Tuning a minibinder against competence protein TfoX

The surface that the binder covered on TfoX, a competence protein from Thalassobaculum, was a patch of strands and loops. It presented aromatic rings and methionines, along with several arginines and a lysine.

Target sequence: MARAPKTPPIPPDARAVLGRFETRGPVRSRPMFGGHGVWCDDRFVAIVFRGVLYLKVDGETRPLFEAAGCSPFRMSADRPSRLAFYTLPAGVNAGSDDLEPWLDRALDAAST

Starting binder, a helical design of 63 residues: HETPEERERKVARAARIIADAILSGDEELSLRLMHRIMSRLDPDDAYDVMERTIIRLMEAAAQ

The two are predicted to dock like this:
């Protein structure tokens, strides 16, 4: 029986951002569909897919991500996204002073 | 000759199996199941299974 293809590792910049979740609770990741799902404190807060980190949103936080110019997660270029995950704003990364509110929004979205 | 109802059951079952495996924490099992199930689906079905799996993961974490 053929073994499943290996999942590419989480890129260092995404791993650094995900490490900042550790202050909120235990972080774990699981491979899925060629990428990773990420949980913090047992909440599903993020996806890493094709080297890009996407954070969970809900109806209240989605407008904030859209206003900041974030892009929705899409599994296919040909289909609209129905999944509630968005990129971080451009220029926001593990070294950014304003990263923490985005992580908190993802945790709040994952609770609902 | 697959009916819409048969397709729906196929997609829902596949998504449940994969999501449960992911949530179990057994990485080898989940990767094997994802590969086996997804390799047998046409692209539209595969997309729907992936999307439903992720929705199930979101719903499980919210509980």
């Amino acid at each position: 029986m053929a073994r499943a293809p290996k999942t590419p590792p989480i890129p260092p910049d995404a791993r650094a951002v995900l490490g900042r979740f550790e202050t909120r609770g235990p972080v774990r990741s699981r491979p899925m569909f060629g990428g990773h799902g990420v949980w913090c404190d047992d909440r599903f807060v993020a996806i890493v897919f094709r080297g890009v980190l996407y954070l969970k949103v809900d109806g209240e936080t989605r407008p904030l991500f859209e206003a900041a110019g974030c892009s929705p997660f899409r599994m296919s270029a040909d289909r609209p996204s129905r999944l509630a995950f968005y990129t971080l704003p451009a220029g926001v990364n593990a070294g950014s002073d304003d990263l923490e509110p985005w992580l908190d929004r993802a945790l709040d979205a994952a609770s609902t | 000759h697959e009916t819409p109802e048969e397709r729906e059951r196929k997609v829902a079952r596949a998504a449940r199996i994969i999501a449960d495996a992911i949530l179990s924490g057994d990485e080898e099992l989940s990767l094997r199941l994802m590969h086996r199930i997804m390799s047998r689906l046409d692209p539209d079905d595969a997309y729907d299974v992936m999307e439903r799996t992720i929705i199930r993961l979101m719903e499980a974490a919210a509980q």

Every structure and binding effect described here was computed, and none was measured.

At the start, the binder's first two helices lay mainly against target R30 to F33. Its third helix ran from target M75 and R79, past target R82 and L83, to target W39 and F44. Each trial mutated the incumbent, meaning the best design so far. Residues belong to the binder unless identified as the target's.

1. With L57F/A62Y, the predicted grip on the target loosened greatly. Near the end of helix 3, L57 had rested against target W39 and F44, while A62 only grazed the target's C-terminus. The variant could not be placed reliably. Crowding by the larger rings was plausible, but neither mutation was tested alone.

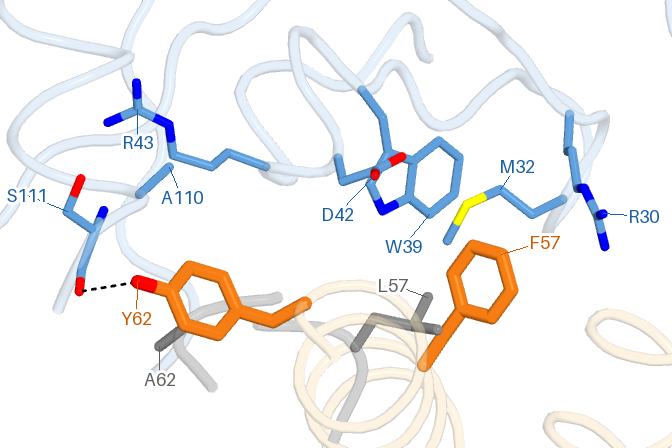
L57F/A62Y near target W39, R43 and A110, with old side chains in gray, new ones in orange and target residues in blue. Here and below, any dashes link polar atoms that lie close in one sampled model; a bond that most other predictions lack is treated as absent in the text.

2. Once the binder acquired D48E/L57F, the complex was predicted to be far less stable. D48, in helix 3, had formed a salt bridge with target R79, and again no dependable binding arrangement emerged. The shared L57F suggested that a rigid ring fitted poorly beside target W39 and F44, although the longer acid could also have contributed.

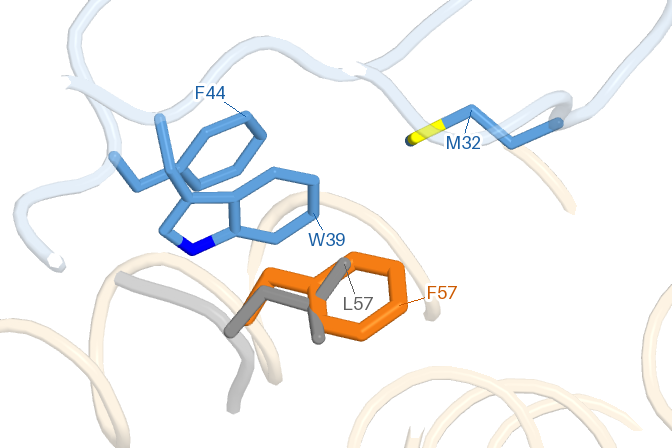
L57F beside target M32, W39 and F44.

3. I55E brought no real change from the incumbent in predicted binding. This helix 3 position traded a nonpolar contact with target L83 for a salt bridge to target R82, while D48 lost its bridge to target R79. The gains and losses may have cancelled, and the mutation was not kept.

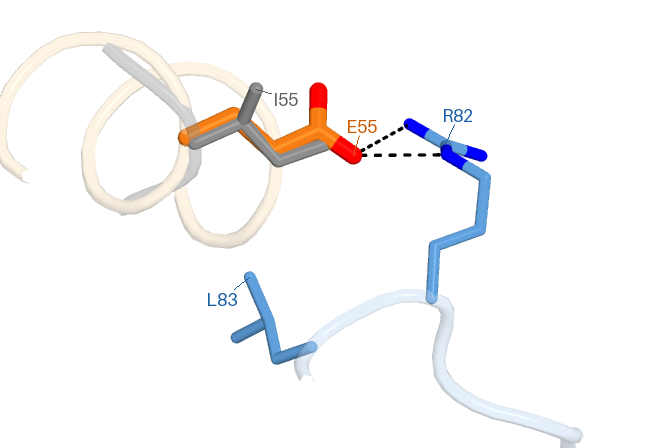
I55E with target R82 and L83.

4. Relative to the incumbent, E51A was predicted to strongly disfavor complex formation. Midway along helix 3, E51 had lain against target R82 and L83 and paired its charge with that arginine. Alanine offered neither the reach nor the charge, and the binder found no convincing placement, suggesting that E51 was an anchor.

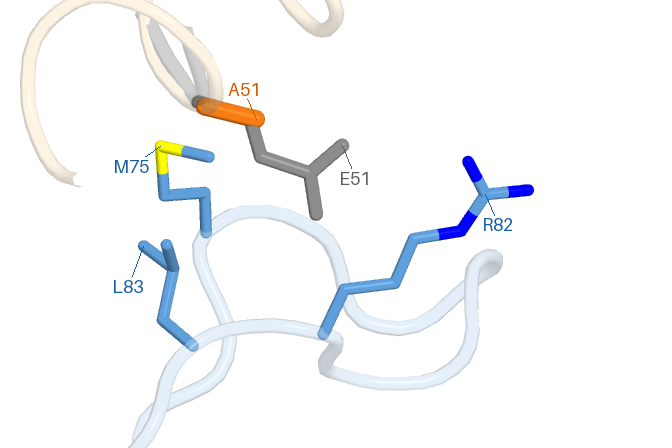
E51A laid onto the earlier design's pose, with target M75, R82 and L83.

5. The modelled grip of the A62H variant neither tightened nor loosened. Where alanine had only brushed the target's tail, histidine touched target T112 and hydrogen-bonded to its backbone. A bond to a possibly mobile chain end may have been worth little, and the starting design remained the incumbent.

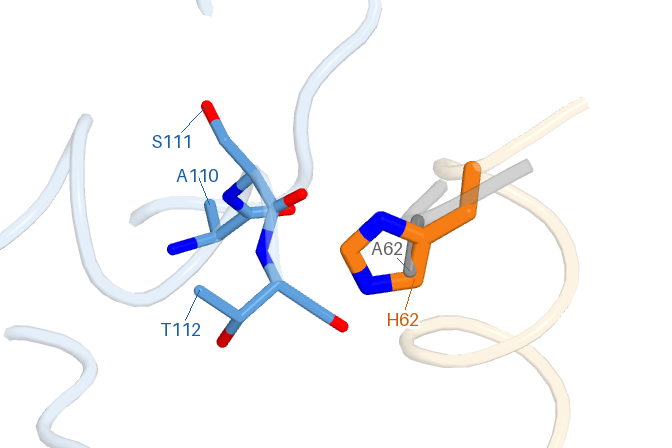
A62H beside target A110, S111 and T112.

6. With Y47F/M50V, the complex was predicted to be more stable, and this variant became the incumbent. Both helix 3 positions kept their partners: target M75, S76 and R79 for F47, and target F33 and M75 for V50. Elsewhere, D44 gained a backbone hydrogen bond to target R79, and L57 reached target M32. Trimming a hydroxyl and a flexible side chain may have let the helix settle, though the credit could not be divided.

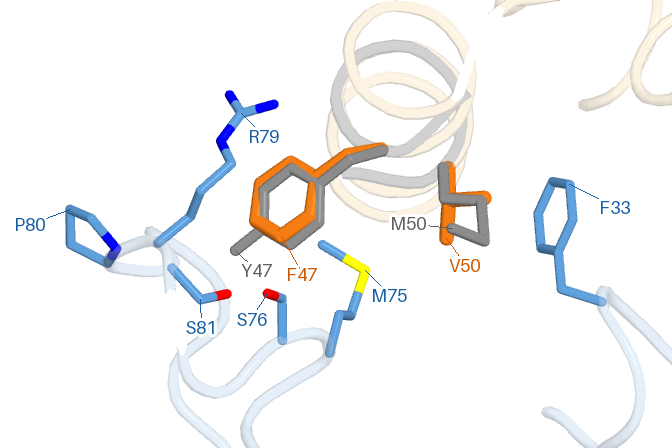
Y47F/M50V among target F33, M75, S76 and R79.

7. M34V/A61H was a step back from the incumbent in computed binding. In helix 2, the shorter V34 kept target F33 but lost target M32, and L31 and M38 also lost contacts. In helix 3, H61 exchanged target R43 and F44 for hydrogen bonds to target W39 and the backbone of target D42. The new bonds apparently did not repay the lost packing.

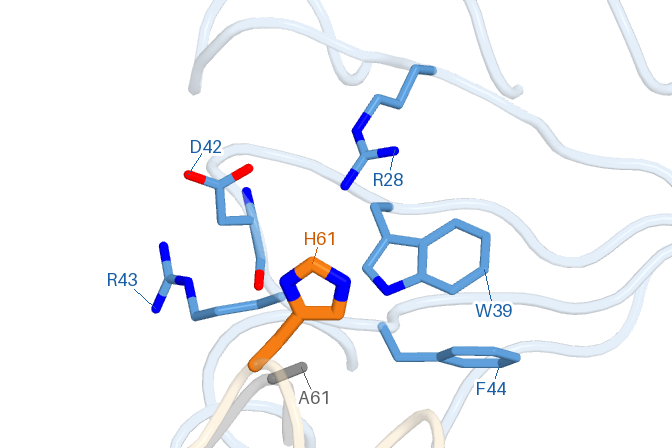
A61H with target W39, D42, R43 and F44.

8. Compared with the incumbent, M34Q was predicted to favor complex formation, and it was carried forward with Y47F/M50V. Methionine had touched target M32 and F33. Glutamine, of similar length, stayed against the former and hydrogen-bonded to the backbone of the latter. Satisfying a polar group in that loop without giving up reach probably explained the gain.

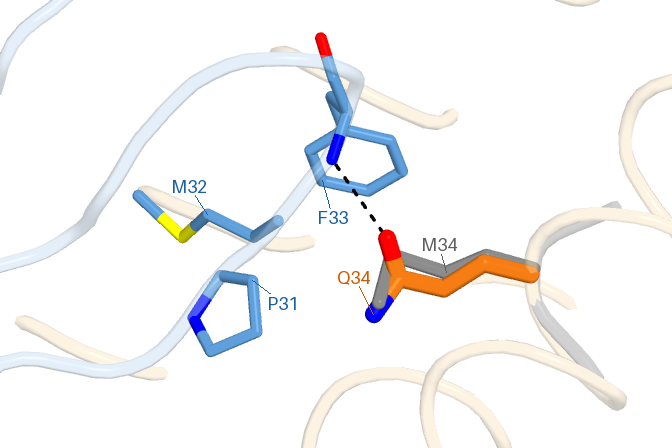
M34Q beside target P31, M32 and F33.

9. H35R/L57V left the predicted grip about where it was, and was not adopted. In helix 2, H35 had touched target A4, whereas arginine found no lasting partner. V57 still met target W39 and F44, suggesting that a smaller aliphatic residue could serve there.

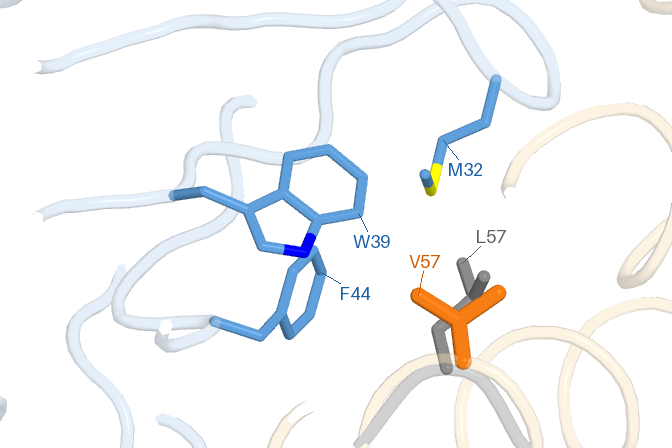
L57V with target M32, W39 and F44.

10. With I18V/V50P in the binder, the modelled complex became much less stable. V18, in helix 1, still touched target F33, and P50 retained target F33 and M75, so these contacts did not explain the drop. Proline lacks the backbone NH that a helix uses and may have distorted helix 3, where the contacts of E51 and I54 shifted. Its effect was not isolated.

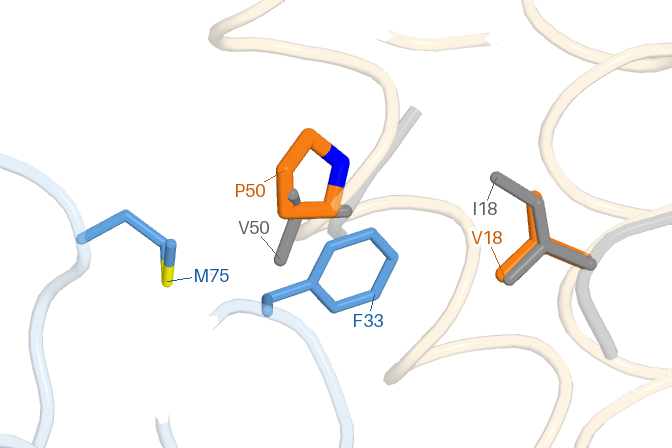
I18V/V50P near target F33 and M75.

11. I22L/T53L marked a large regression from the incumbent in predicted binding. In helix 1, L22 kept target M32 but met target R30 through a backbone hydrogen bond instead of packing. In helix 3, L53 lost the contact that threonine had made with target F33, and I54 left target F44. Side-chain shape seemed to matter more here than added hydrophobicity.

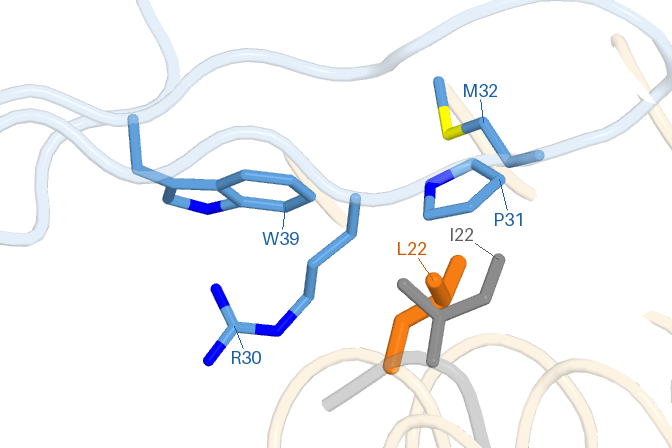
I22L beside target R30, P31, M32 and W39.

12. In the prediction, R32L left complex formation essentially unaffected, and the incumbent stood. The binder's R32, in helix 2, had no consistent partner, and leucine merely skimmed target A2 and A4. The position was probably too peripheral to matter much.

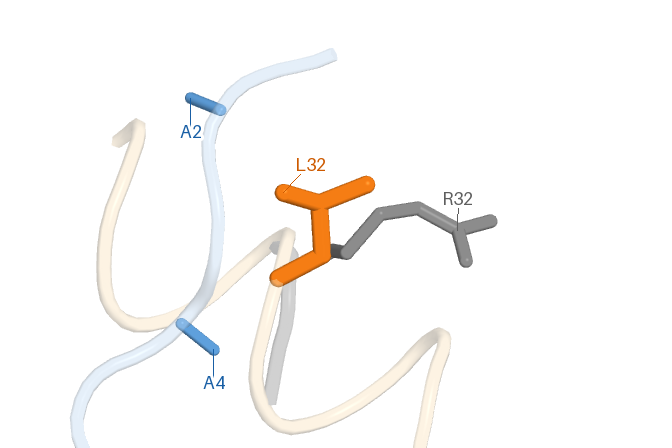
R32L near target A2 and A4.

13. The computed grip of the I18M/S30F variant loosened. M18 still met target F33, while F30, in helix 2, spread over target P31, M32 and F33, a stretch that serine had scarcely reached. However, Q34 lost target M32 and M38 lost target F33, so the new ring may have displaced useful packing.

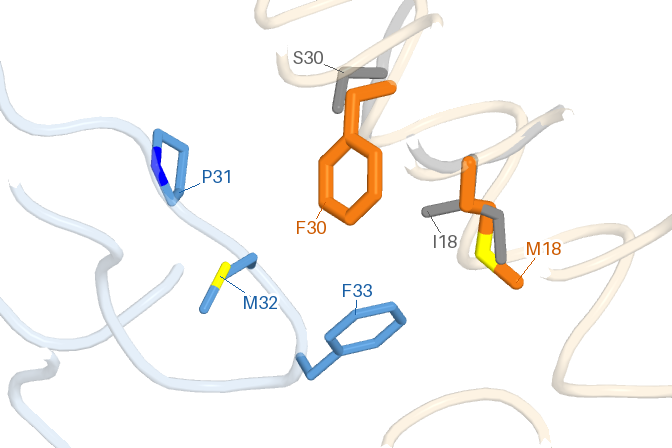
I18M/S30F with target P31, M32 and F33.

14. When the binder acquired F47E/M58E, the complex was expected to be more stable, and both mutations entered the incumbent. E47 stayed against target M75 and formed a salt bridge with target R79, while D48 switched its bridge to target R82. Further along helix 3, E58 preserved methionine's contacts with target F44, K56 and F85 and added a bridge to the lysine. Glutamate plausibly suited both sites because its methylenes could pack while its tip paired with a positive charge, but neither mutation was tried separately.

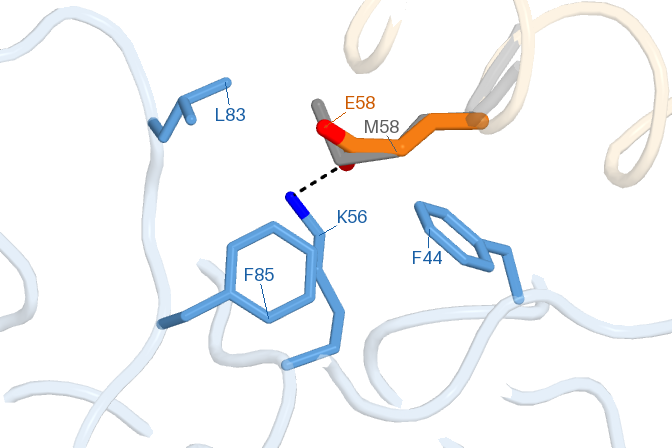
M58E among target F44, K56, L83 and F85.

15. E51W/I55A fell far behind the incumbent in predicted affinity. E51 had bridged target R79 and R82 and hydrogen-bonded to target S81 and the backbone of target R82. Tryptophan lay against the same loop without any of those polar links, and A55 lost isoleucine's contacts with target R82 and L83. Given trial 4, losing the acid was the likelier cause.

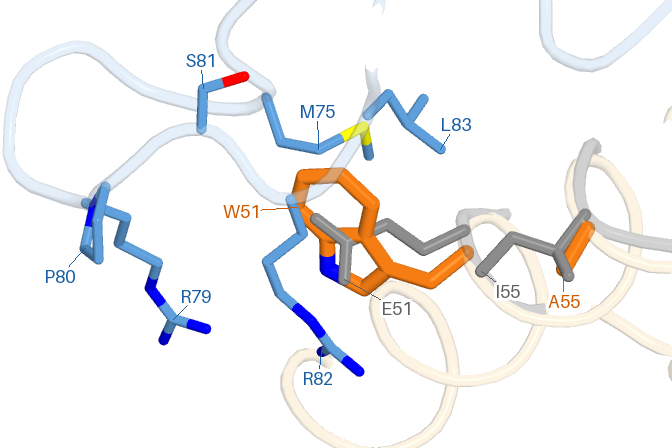
E51W/I55A beside target M75, R79, S81, R82 and L83.

16. Relative to the incumbent, L23A made little difference to modelled complex formation and was not retained. Leucine, in helix 1, had hardly touched target R30, so its side chain probably contributed little. A23 made a backbone hydrogen bond to that arginine, while A61 lost one to target R43.

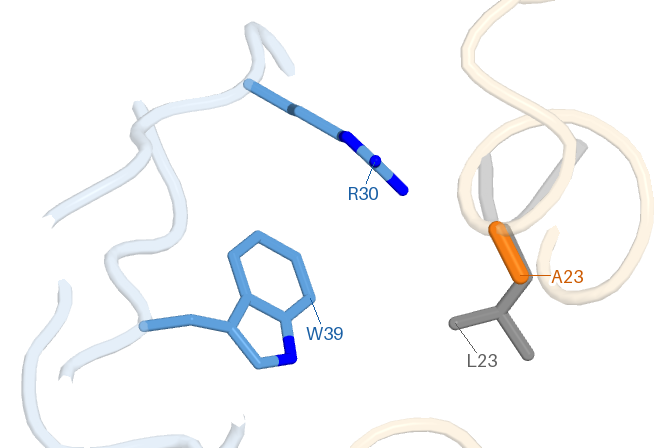
L23A near target R30 and W39.

17. With E51K, the predicted grip loosened sharply. Lysine kept only the contact with target L83, giving up glutamate's salt bridges and hydrogen bonds, and D48 lost its bridge to target R82. A positive charge was presumably repelled by target R79 and R82.

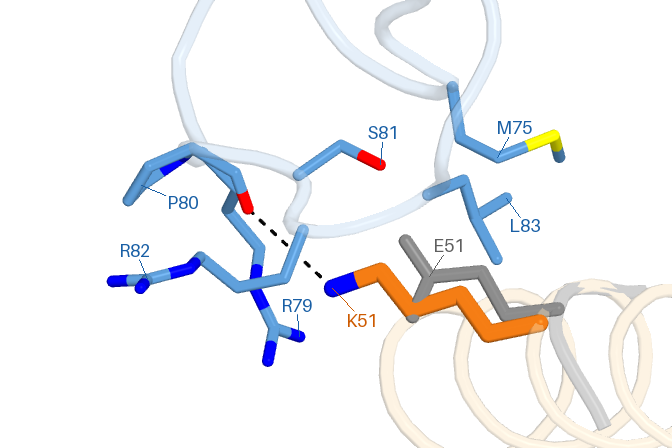
E51K with target R79, S81, R82 and L83.

18. Given I22Q/H35I, the complex was predicted to be far less stable. Position 22 moved from target R30 and M32 to target F33, and position 35 from target P5 to target M32, F44 and L83. The binder as a whole sat differently, so these contacts reflected another arrangement, for which either mutation could have been responsible.

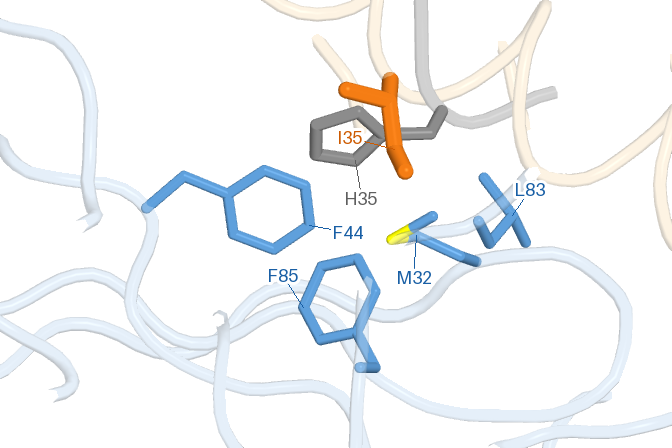
H35I with the old binder laid onto the new pose, showing target M32, F44, L83 and F85.

The best design overall came from trial 14 and carried M34Q/Y47E/M50V/M58E relative to the start. Its predicted binding was far better than that of the starting design, and its interface was modelled with confidence.

Final binder: HETPEERERKVARAARIIADAILSGDEELSLRLQHRIMSRLDPDDAEDVVERTIIRLEEAAAQ

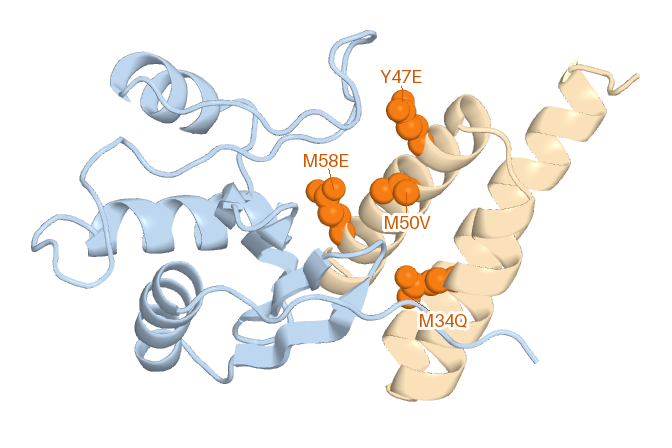
The whole final complex, with the target in pale blue, the binder in pale orange and side chains that differ from the start as orange spheres.

The predictions favored acids on helix 3 facing the target's positive charges. The clearest case was E51, against target R79 and R82. E47 and E58 helped as a pair, reaching target R79 and K56 while preserving nonpolar contacts. On helix 2, position 34 did best as glutamine, which could both touch target M32 and bond to the backbone of target F33.

Over the hydrophobic patch, the favored design used modest side chains: I18, V50 and T53 around target F33, I22 against target M32, and I54 and L57 on target F44. Changes at the fringe (L23A, R32L and A62H) gained nothing. The predictions argued most directly against removing or reversing the charge at position 51. With less certainty, because the mutations came in pairs, they also discouraged aromatic rings at 30 or 57, proline within helix 3, and replacing I22 or T53.